# A minibinder for ribosome-binding factor A

A phenylalanine on a beta strand marks this site on ribosome-binding factor A from Candidatus Moranbacteria. Nearby lie a charged loop-and-helix segment and the C-terminal helix. The binder is a mostly helical miniprotein of 85 residues.

Target sequence: MTYSRIDRINELIKETLAEIIQEEAEISPGVFLTVVKVDTSRDLRYARVFVSVFPERKFQKTIDLLRKKIYSIQGTLNKKLHMKPLPRIEFVADKTEVEADKIEKLLKEIK

Starting binder: NNEESSEEEEEEKKYVEELKKTSRELIKVIKILEKKIKEVKSKKEKKILENLEDAYGKELQKVMIELFKRYPGPQKDFGIVPAPQ

Structure prediction before any mutation:
Amino acid sequence: MTYSRIDRINELIKETLAEIIQEEAEISPGVFLTVVKVDTSRDLRYARVFVSVFPERKFQKTIDLLRKKIYSIQGTLNKKLHMKPLPRIEFVADKTEVEADKIEKLLKEIK
Amino acid sequence: NNEESSEEEEEEKKYVEELKKTSRELIKVIKILEKKIKEVKSKKEKKILENLEDAYGKELQKVMIELFKRYPGPQKDFGIVPAPQ
């Protein structure tokens, strides 16, 4: 196992998906989505993409939207990262953390 | 030493701090609205609160867009999806 390679893949997928979702998913105005982490299987066939949404009231509709657009998002991801085999992604709701806390942490990082 | 450049940098830092303060305040209001929406039984009052939450969410989005333009590194590090432009 090359944990460094999987870690790089996870980070690359995370950053790239945030961009793709912004461009393609048509997230409603005033809704915030975070790609919390990416967990790619060791055989590189699958990747779970953990997402959270703020405000919480908008969570289910937003994740349903992502899943509805999964093939388009996957296709764009493959094109942007075509130099390496990429796993098939799956969006998973992450409700273990309050999404507002992530935004507040980002605000503290701005200095 | 360029005094005009230094004054512009100081004003920009003040503006960024105001954006951060506004963002925190908007997040607090939205959290309160989310709690009230779960507690209110009146269908009419619930809709009013939901509309307010949507409006505050849009205002937070405008503020966060300005922050993301200036600080894309932290936004990317946290995995936050940028608002559409």

Every structure and binding effect here is computed, and none is measured. Each variant is built on, and compared with, the best binder so far, called the working design. Changed residues always belong to the binder, and the partners they touch belong to the target.

## The target's C-terminal helix and charged patch

Q: In the binder's first helix, K20 packs against target L107 and I110 and hydrogen-bonds to the I110 backbone. In its second helix, D54 forms salt bridges with target R57 and K58. Does K20E+D54N improve binding?

A: No, a large regression is predicted. E20 keeps only L107, and N54 makes hydrogen bonds in place of the salt bridges. Losing the hold on the helix end and weakening the charge pairing may both contribute.

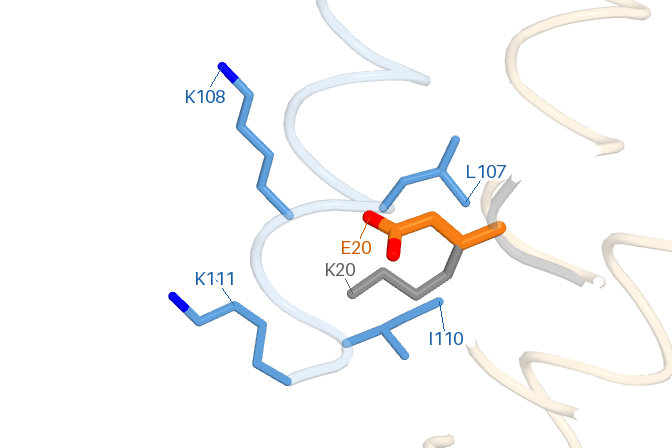
K20E near target L107, I110 and K111, with the old side chain gray, the new one orange and target residues blue. Only one of the repeated predictions is pictured each time, with dashes for its possible hydrogen bonds; only those that persist from model to model count as bonds in the text.

Q: Binder K31, in the first helix, pairs with target D101 and E104, while K76, in the third, only grazes E15. Is K31S+K76E worth making?

A: Probably not; binding is predicted to fall. S31 gives up both salt bridges, and E76 puts a negative charge near target E15. Both changes plausibly suit these acidic surroundings less well.

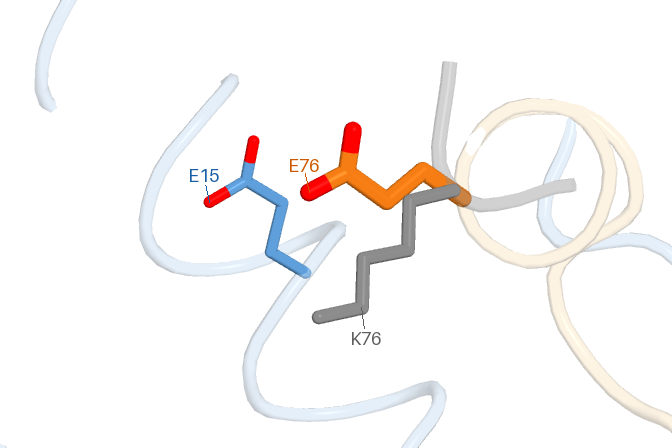
K76E beside target E15.

Q: Binder F78, in the third helix, rests on target K105, L106 and E109. The backbone of A83, in the tail, hydrogen-bonds to Q22. Is F78Y+A83E likely to gain or lose affinity?

A: It is predicted to lose affinity. Y78 shifts to K102 and L106, E83 finds no lasting partner, and binder G79 loses its backbone bond to target V35. The tail may be less securely seated.

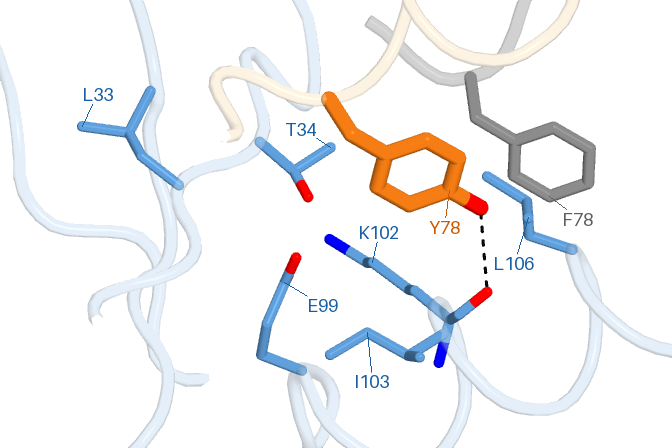
F78Y near target K102 and L106, with the old binder laid onto the new pose.

## Around the target's F32 and R57

Q: In the second helix, binder L60 packs on target F32, and Q61 lies against P29 and G30, bonding to the G30 backbone. P74, in the third helix, touches L106. Is binding diminished in L60I+Q61D+P74I?

A: Yes, it is predicted to weaken. I60 keeps F32 and I74 adds I110, but D61 retains only the hydrogen bond, and binder M64 leaves target L107. The shorter aspartate may cover the target loop less well.

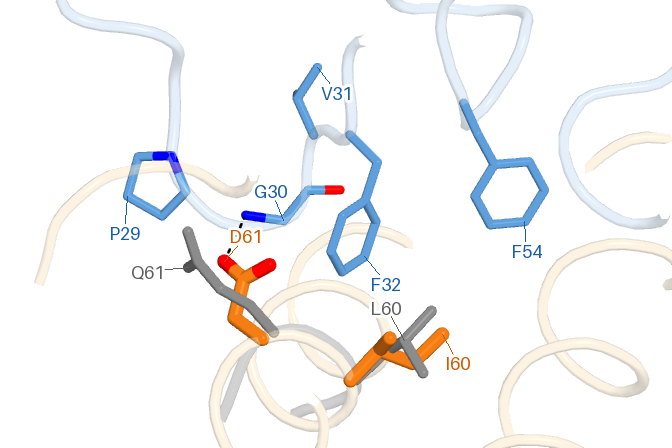
Q61D and L60I near target P29, G30 and F32.

Q: The first helix sets binder I30 against target F54 and P55, and I37 against R57. E53, in the second, touches P55 and forms a salt bridge with R57. Is I30V+I37M+E53K harmful or helpful?

A: Very harmful, by prediction. No reliable complex emerges, so the new contacts are unknown. A lysine facing R57 could be repelled, though the other changes may share the blame.

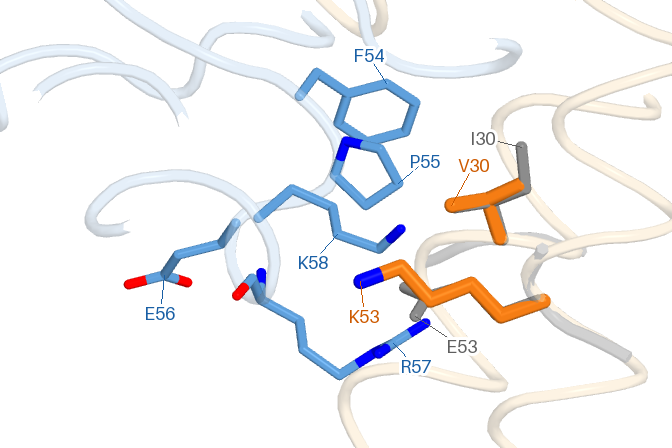
E53K and I30V near target F54, P55 and R57, with the variant laid onto the earlier design's pose.

Q: Binder R24, in the first helix, only brushes target L107. The backbone of D77, in the third, bonds to K14, and I80, in the tail, packs on T34 and L106. Does R24F+D77K+I80L represent an improvement?

A: Yes, an improvement is predicted, and all three changes enter the working design. F24 spreads over target E104, L107 and K108. K77 keeps the backbone bond and adds a salt bridge to E109, while L80 packs on F32 and L106. Better coverage of nonpolar surface is a plausible reason, but no single change can be credited.

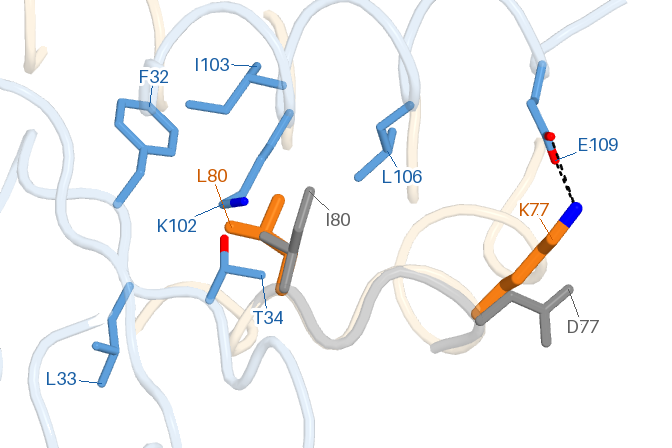
I80L and D77K near target F32, L106 and E109.

Q: Binder E34, in the first helix, lies against target P55 and E56 and hydrogen-bonds to the backbone of E56 and R57. L60 touches F32. Is E34A+L60Y worth it?

A: Probably not; binding is predicted to fall sharply. A34 makes no stable contact, while Y60 keeps F32 and reaches I103. The glutamate's backbone bonds may outweigh its repulsion from target E56, or the bulky tyrosine may disturb neighboring packing.

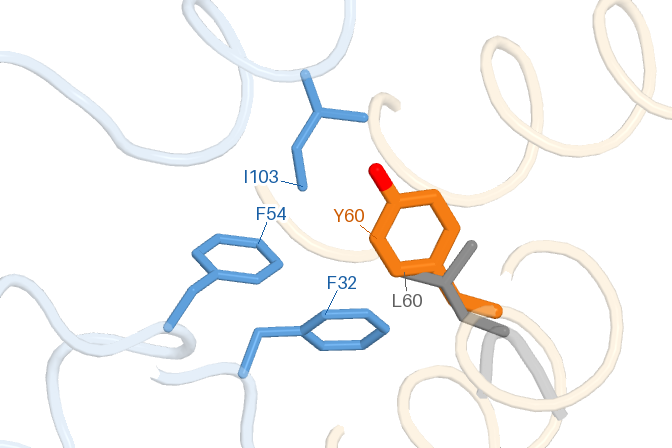
L60Y among target F32, F54 and I103.

## The target's P29 loop and chain end

Q: In the second helix, binder K58 touches target P29. Q61 now packs on P29, G30 and F32 and bonds to the G30 backbone. Would K58H+Q61S gain or lose affinity?

A: A loss is expected. H58 keeps P29 and adds a bond to its backbone. S61 keeps the G30 bond and F32 contact but no longer packs on P29 or G30. As with aspartate, a shorter side chain at 61 may cover too little.

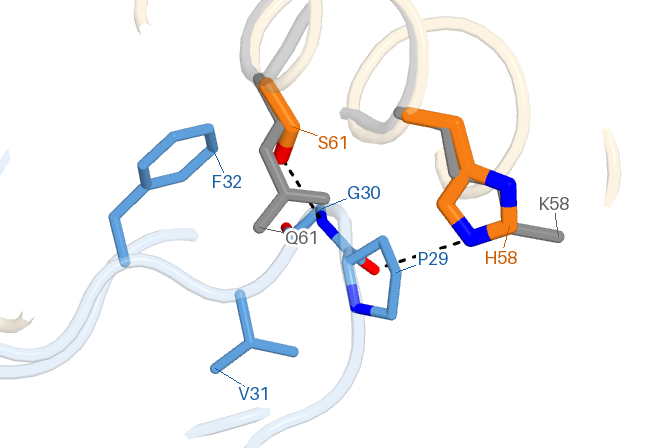
Q61S and K58H beside target P29, G30 and F32.

Q: Binder K58 rests on target P29, and Y71, in the loop after the second helix, rests on I110. Is binding diminished in K58I+Y71D?

A: No, it is predicted to be enhanced, and the working design takes both changes. I58 stays on P29, while D71 keeps I110 and bonds to the K111 backbone. Binder M64 regains target L107, and F68 adds I110. A nonpolar partner for proline and a firmer hold on the chain end could each help.

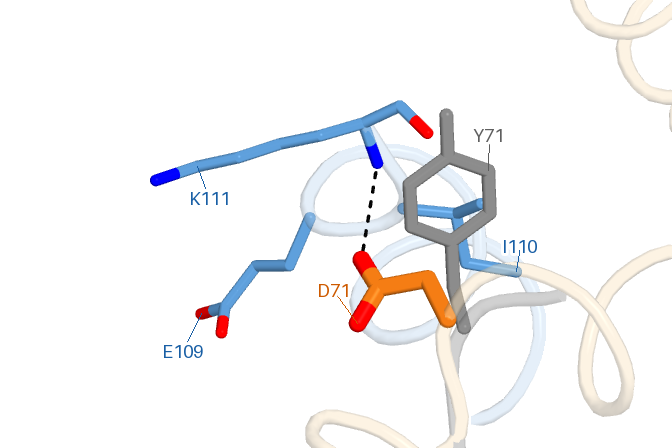
Y71D beside target I110 and K111.

Q: Along the first helix, binder S23 touches target L107 and I37 touches R57. Is S23D+I37F harmful or helpful?

A: It is predicted to be very harmful. F37 still meets R57, but D23 leaves L107, binder K20 loses I110, and F24 loses E104. A charge beside the nonpolar L107 may unsettle this part of the helix.

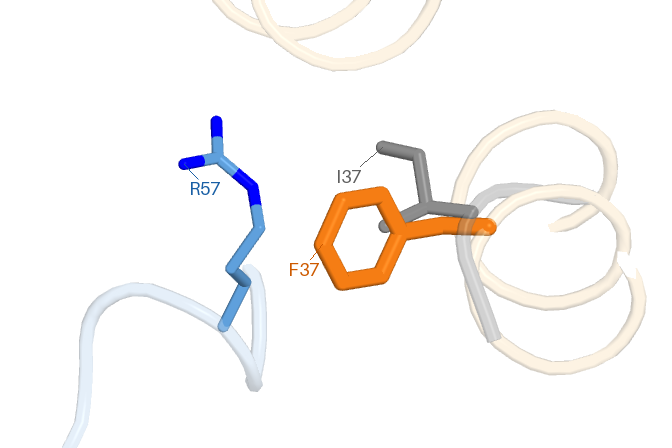
I37F against target R57.

## The binder's third helix, tail and helical flanks

Q: Binder I58 packs on target P29, F78 on K105, L106 and E109, and L80 on F32 and L106. Does I58Q+F78M+L80Y improve binding?

A: No, a regression is predicted. Q58 and Y80 keep the same partners, but M78 loses E109, and binder M64, D71 and P74 each lose a contact on the target's C-terminal helix or chain end. Packing there seems looser, though the responsible change is unclear.

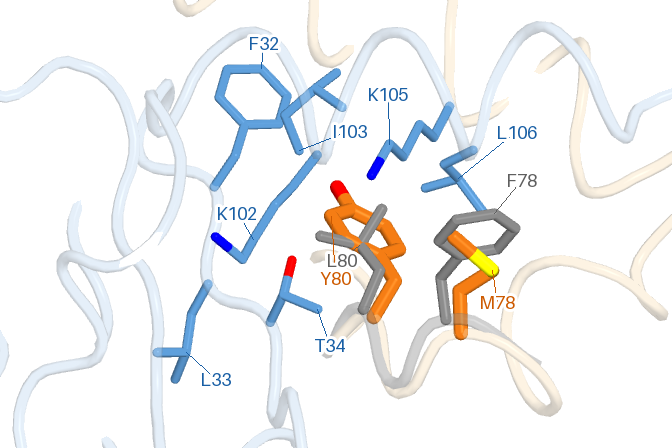
F78M and L80Y near target F32, K105 and L106.

Q: Binder E50, in the second helix, packs on target R57 and bonds to it through its own backbone. K77 has a backbone bond to K14 and a salt bridge to E109. Is E50P+K77L worth making?

A: Probably not; a steep fall in binding is predicted, with no dependable bound arrangement. Proline might distort the helix beside R57, and leucine cannot form a salt bridge, but there are no contacts to check either idea.

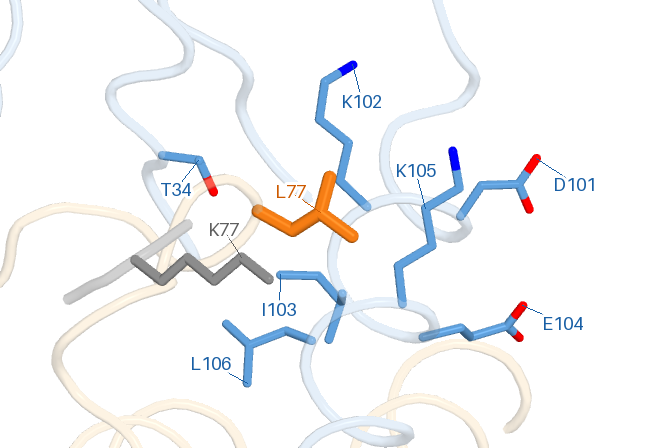
K77L near target K105 and L106, with the variant laid onto the earlier design's pose.

Q: Binder E53 touches target P55 and pairs with R57, while L80 packs on F32 and L106. Is E53S+L80A likely to gain or lose affinity?

A: It is likely to lose some, according to the prediction. Both smaller residues merely graze the target. Binder E34 picks up a salt bridge to R57 but loses its E56 backbone bond, which apparently does not make up for the lost packing.

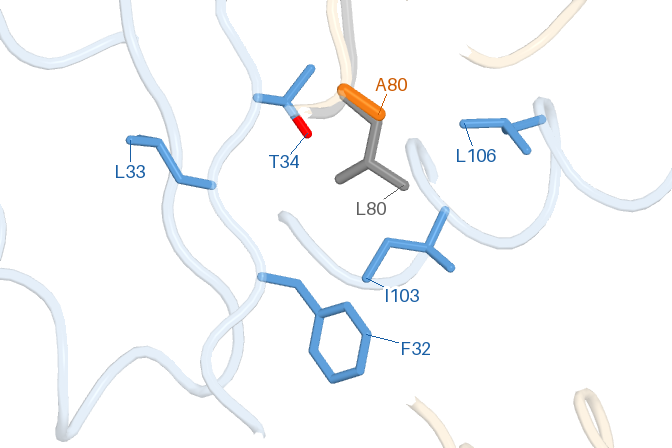
L80A near target F32, T34 and L106.

Q: Binder F24 covers target E104, L107 and K108, and K31 now touches A100. D71 packs on I110 and bonds to the K111 backbone. Is binding diminished in F24L+K31F+D71S?

A: Yes, weaker binding is predicted. L24 misses K108, F31 moves to V98, and S71 loses the K111 bond. This fits a role for the ring at 24 and the aspartate at 71 without isolating either.

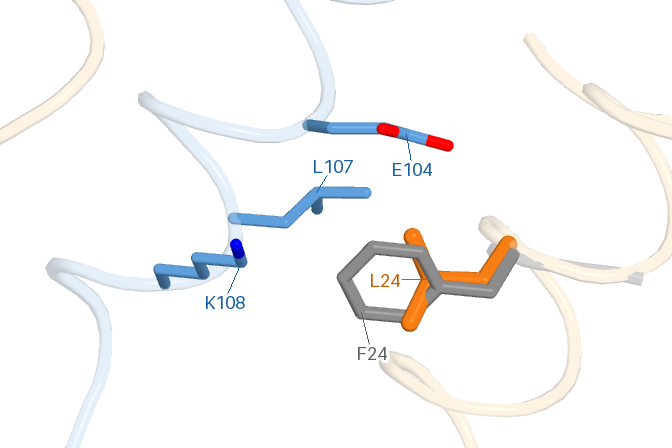
F24L against target E104, L107 and K108.

Q: Binder K77 bonds to target K14 through its backbone and pairs with E109. P82, in the tail, rests on Q22. Is K77E+P82V harmful or helpful?

A: Neither, apparently; predicted binding is about the same, and the working design stays. E77 keeps only the K14 bond, while V82 packs on F32 and bonds to Q22 through its backbone. Either the salt bridge matters little or valine offsets its loss.

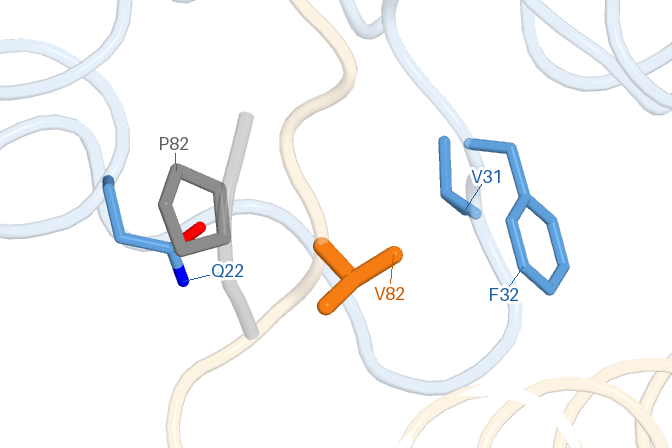
P82V near target Q22 and F32, with the old binder laid onto the new pose.

Q: Binder G57, in the second helix, just skims target G30 and F32, and Q75, in the third, skims L106. K77 meets K14 and E109. Does G57K+Q75D+K77E represent an improvement?

A: No, a large regression is predicted, and no convincing complex forms. Since K77E is tolerated alongside P82V, the other changes are likelier causes. Lysine may not fit where glycine approaches the target loop.

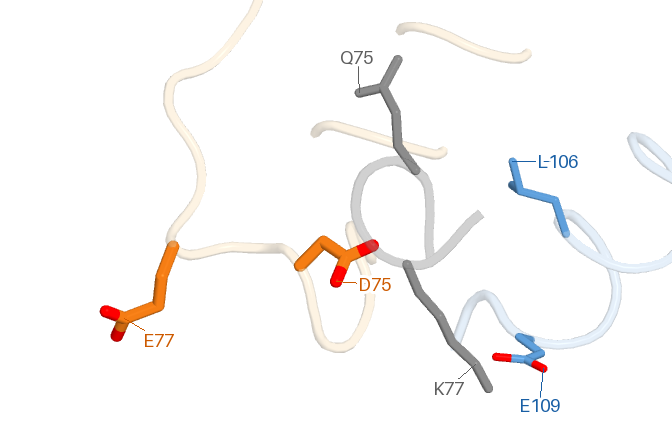
K77E and Q75D near target L106 and E109, with the variant laid onto the earlier design's pose.

## What the target wants from a binder

The best design carries R24F+K58I+Y71D+D77K+I80L. It is predicted to bind far better than the starting binder, with a confidently modelled interface.

Final binder: NNEESSEEEEEEKKYVEELKKTSFELIKVIKILEKKIKEVKSKKEKKILENLEDAYGIELQKVMIELFKRDPGPQKKFGLVPAPQ

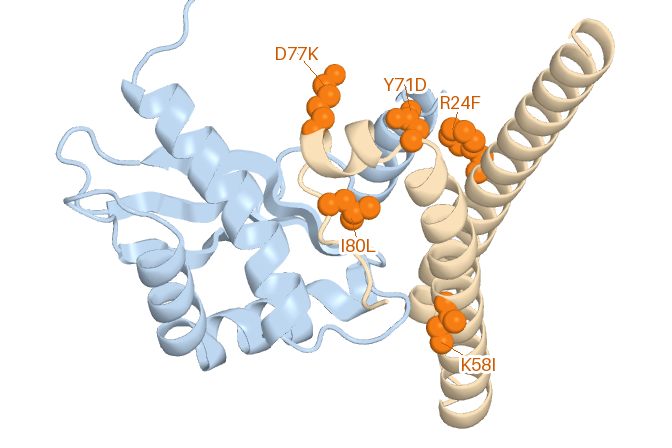
The whole final complex, with the target pale blue, the binder pale orange and side chains that differ from the start as orange spheres.

Because changes come in groups, single-position preferences are inferences. The predictions favor nonpolar cover for target F32, I103, L106, L107 and I110, supplied by binder F24, I27, L60, M64, F68, F78 and L80. They favor isoleucine at binder 58 against target P29, with glutamine at 61 reaching along that loop.

Polar contacts secure the modelled edges. Binder E53 and D54 offer acids to the basic patch at target R57 and K58, E34 bonds to the nearby backbone, and K20 and D71 hold the target's chain end. Binder G79 and V81 pair backbone to backbone with target V35 and L33. The charge at binder 77 appears negotiable.

The predictions argue against removing those acids, reversing the charge at binder 20, or placing a charge at 23. They also disfavor variants with bulk at 57, proline at 50, a shorter side chain at 61, or alanine or tyrosine at 80.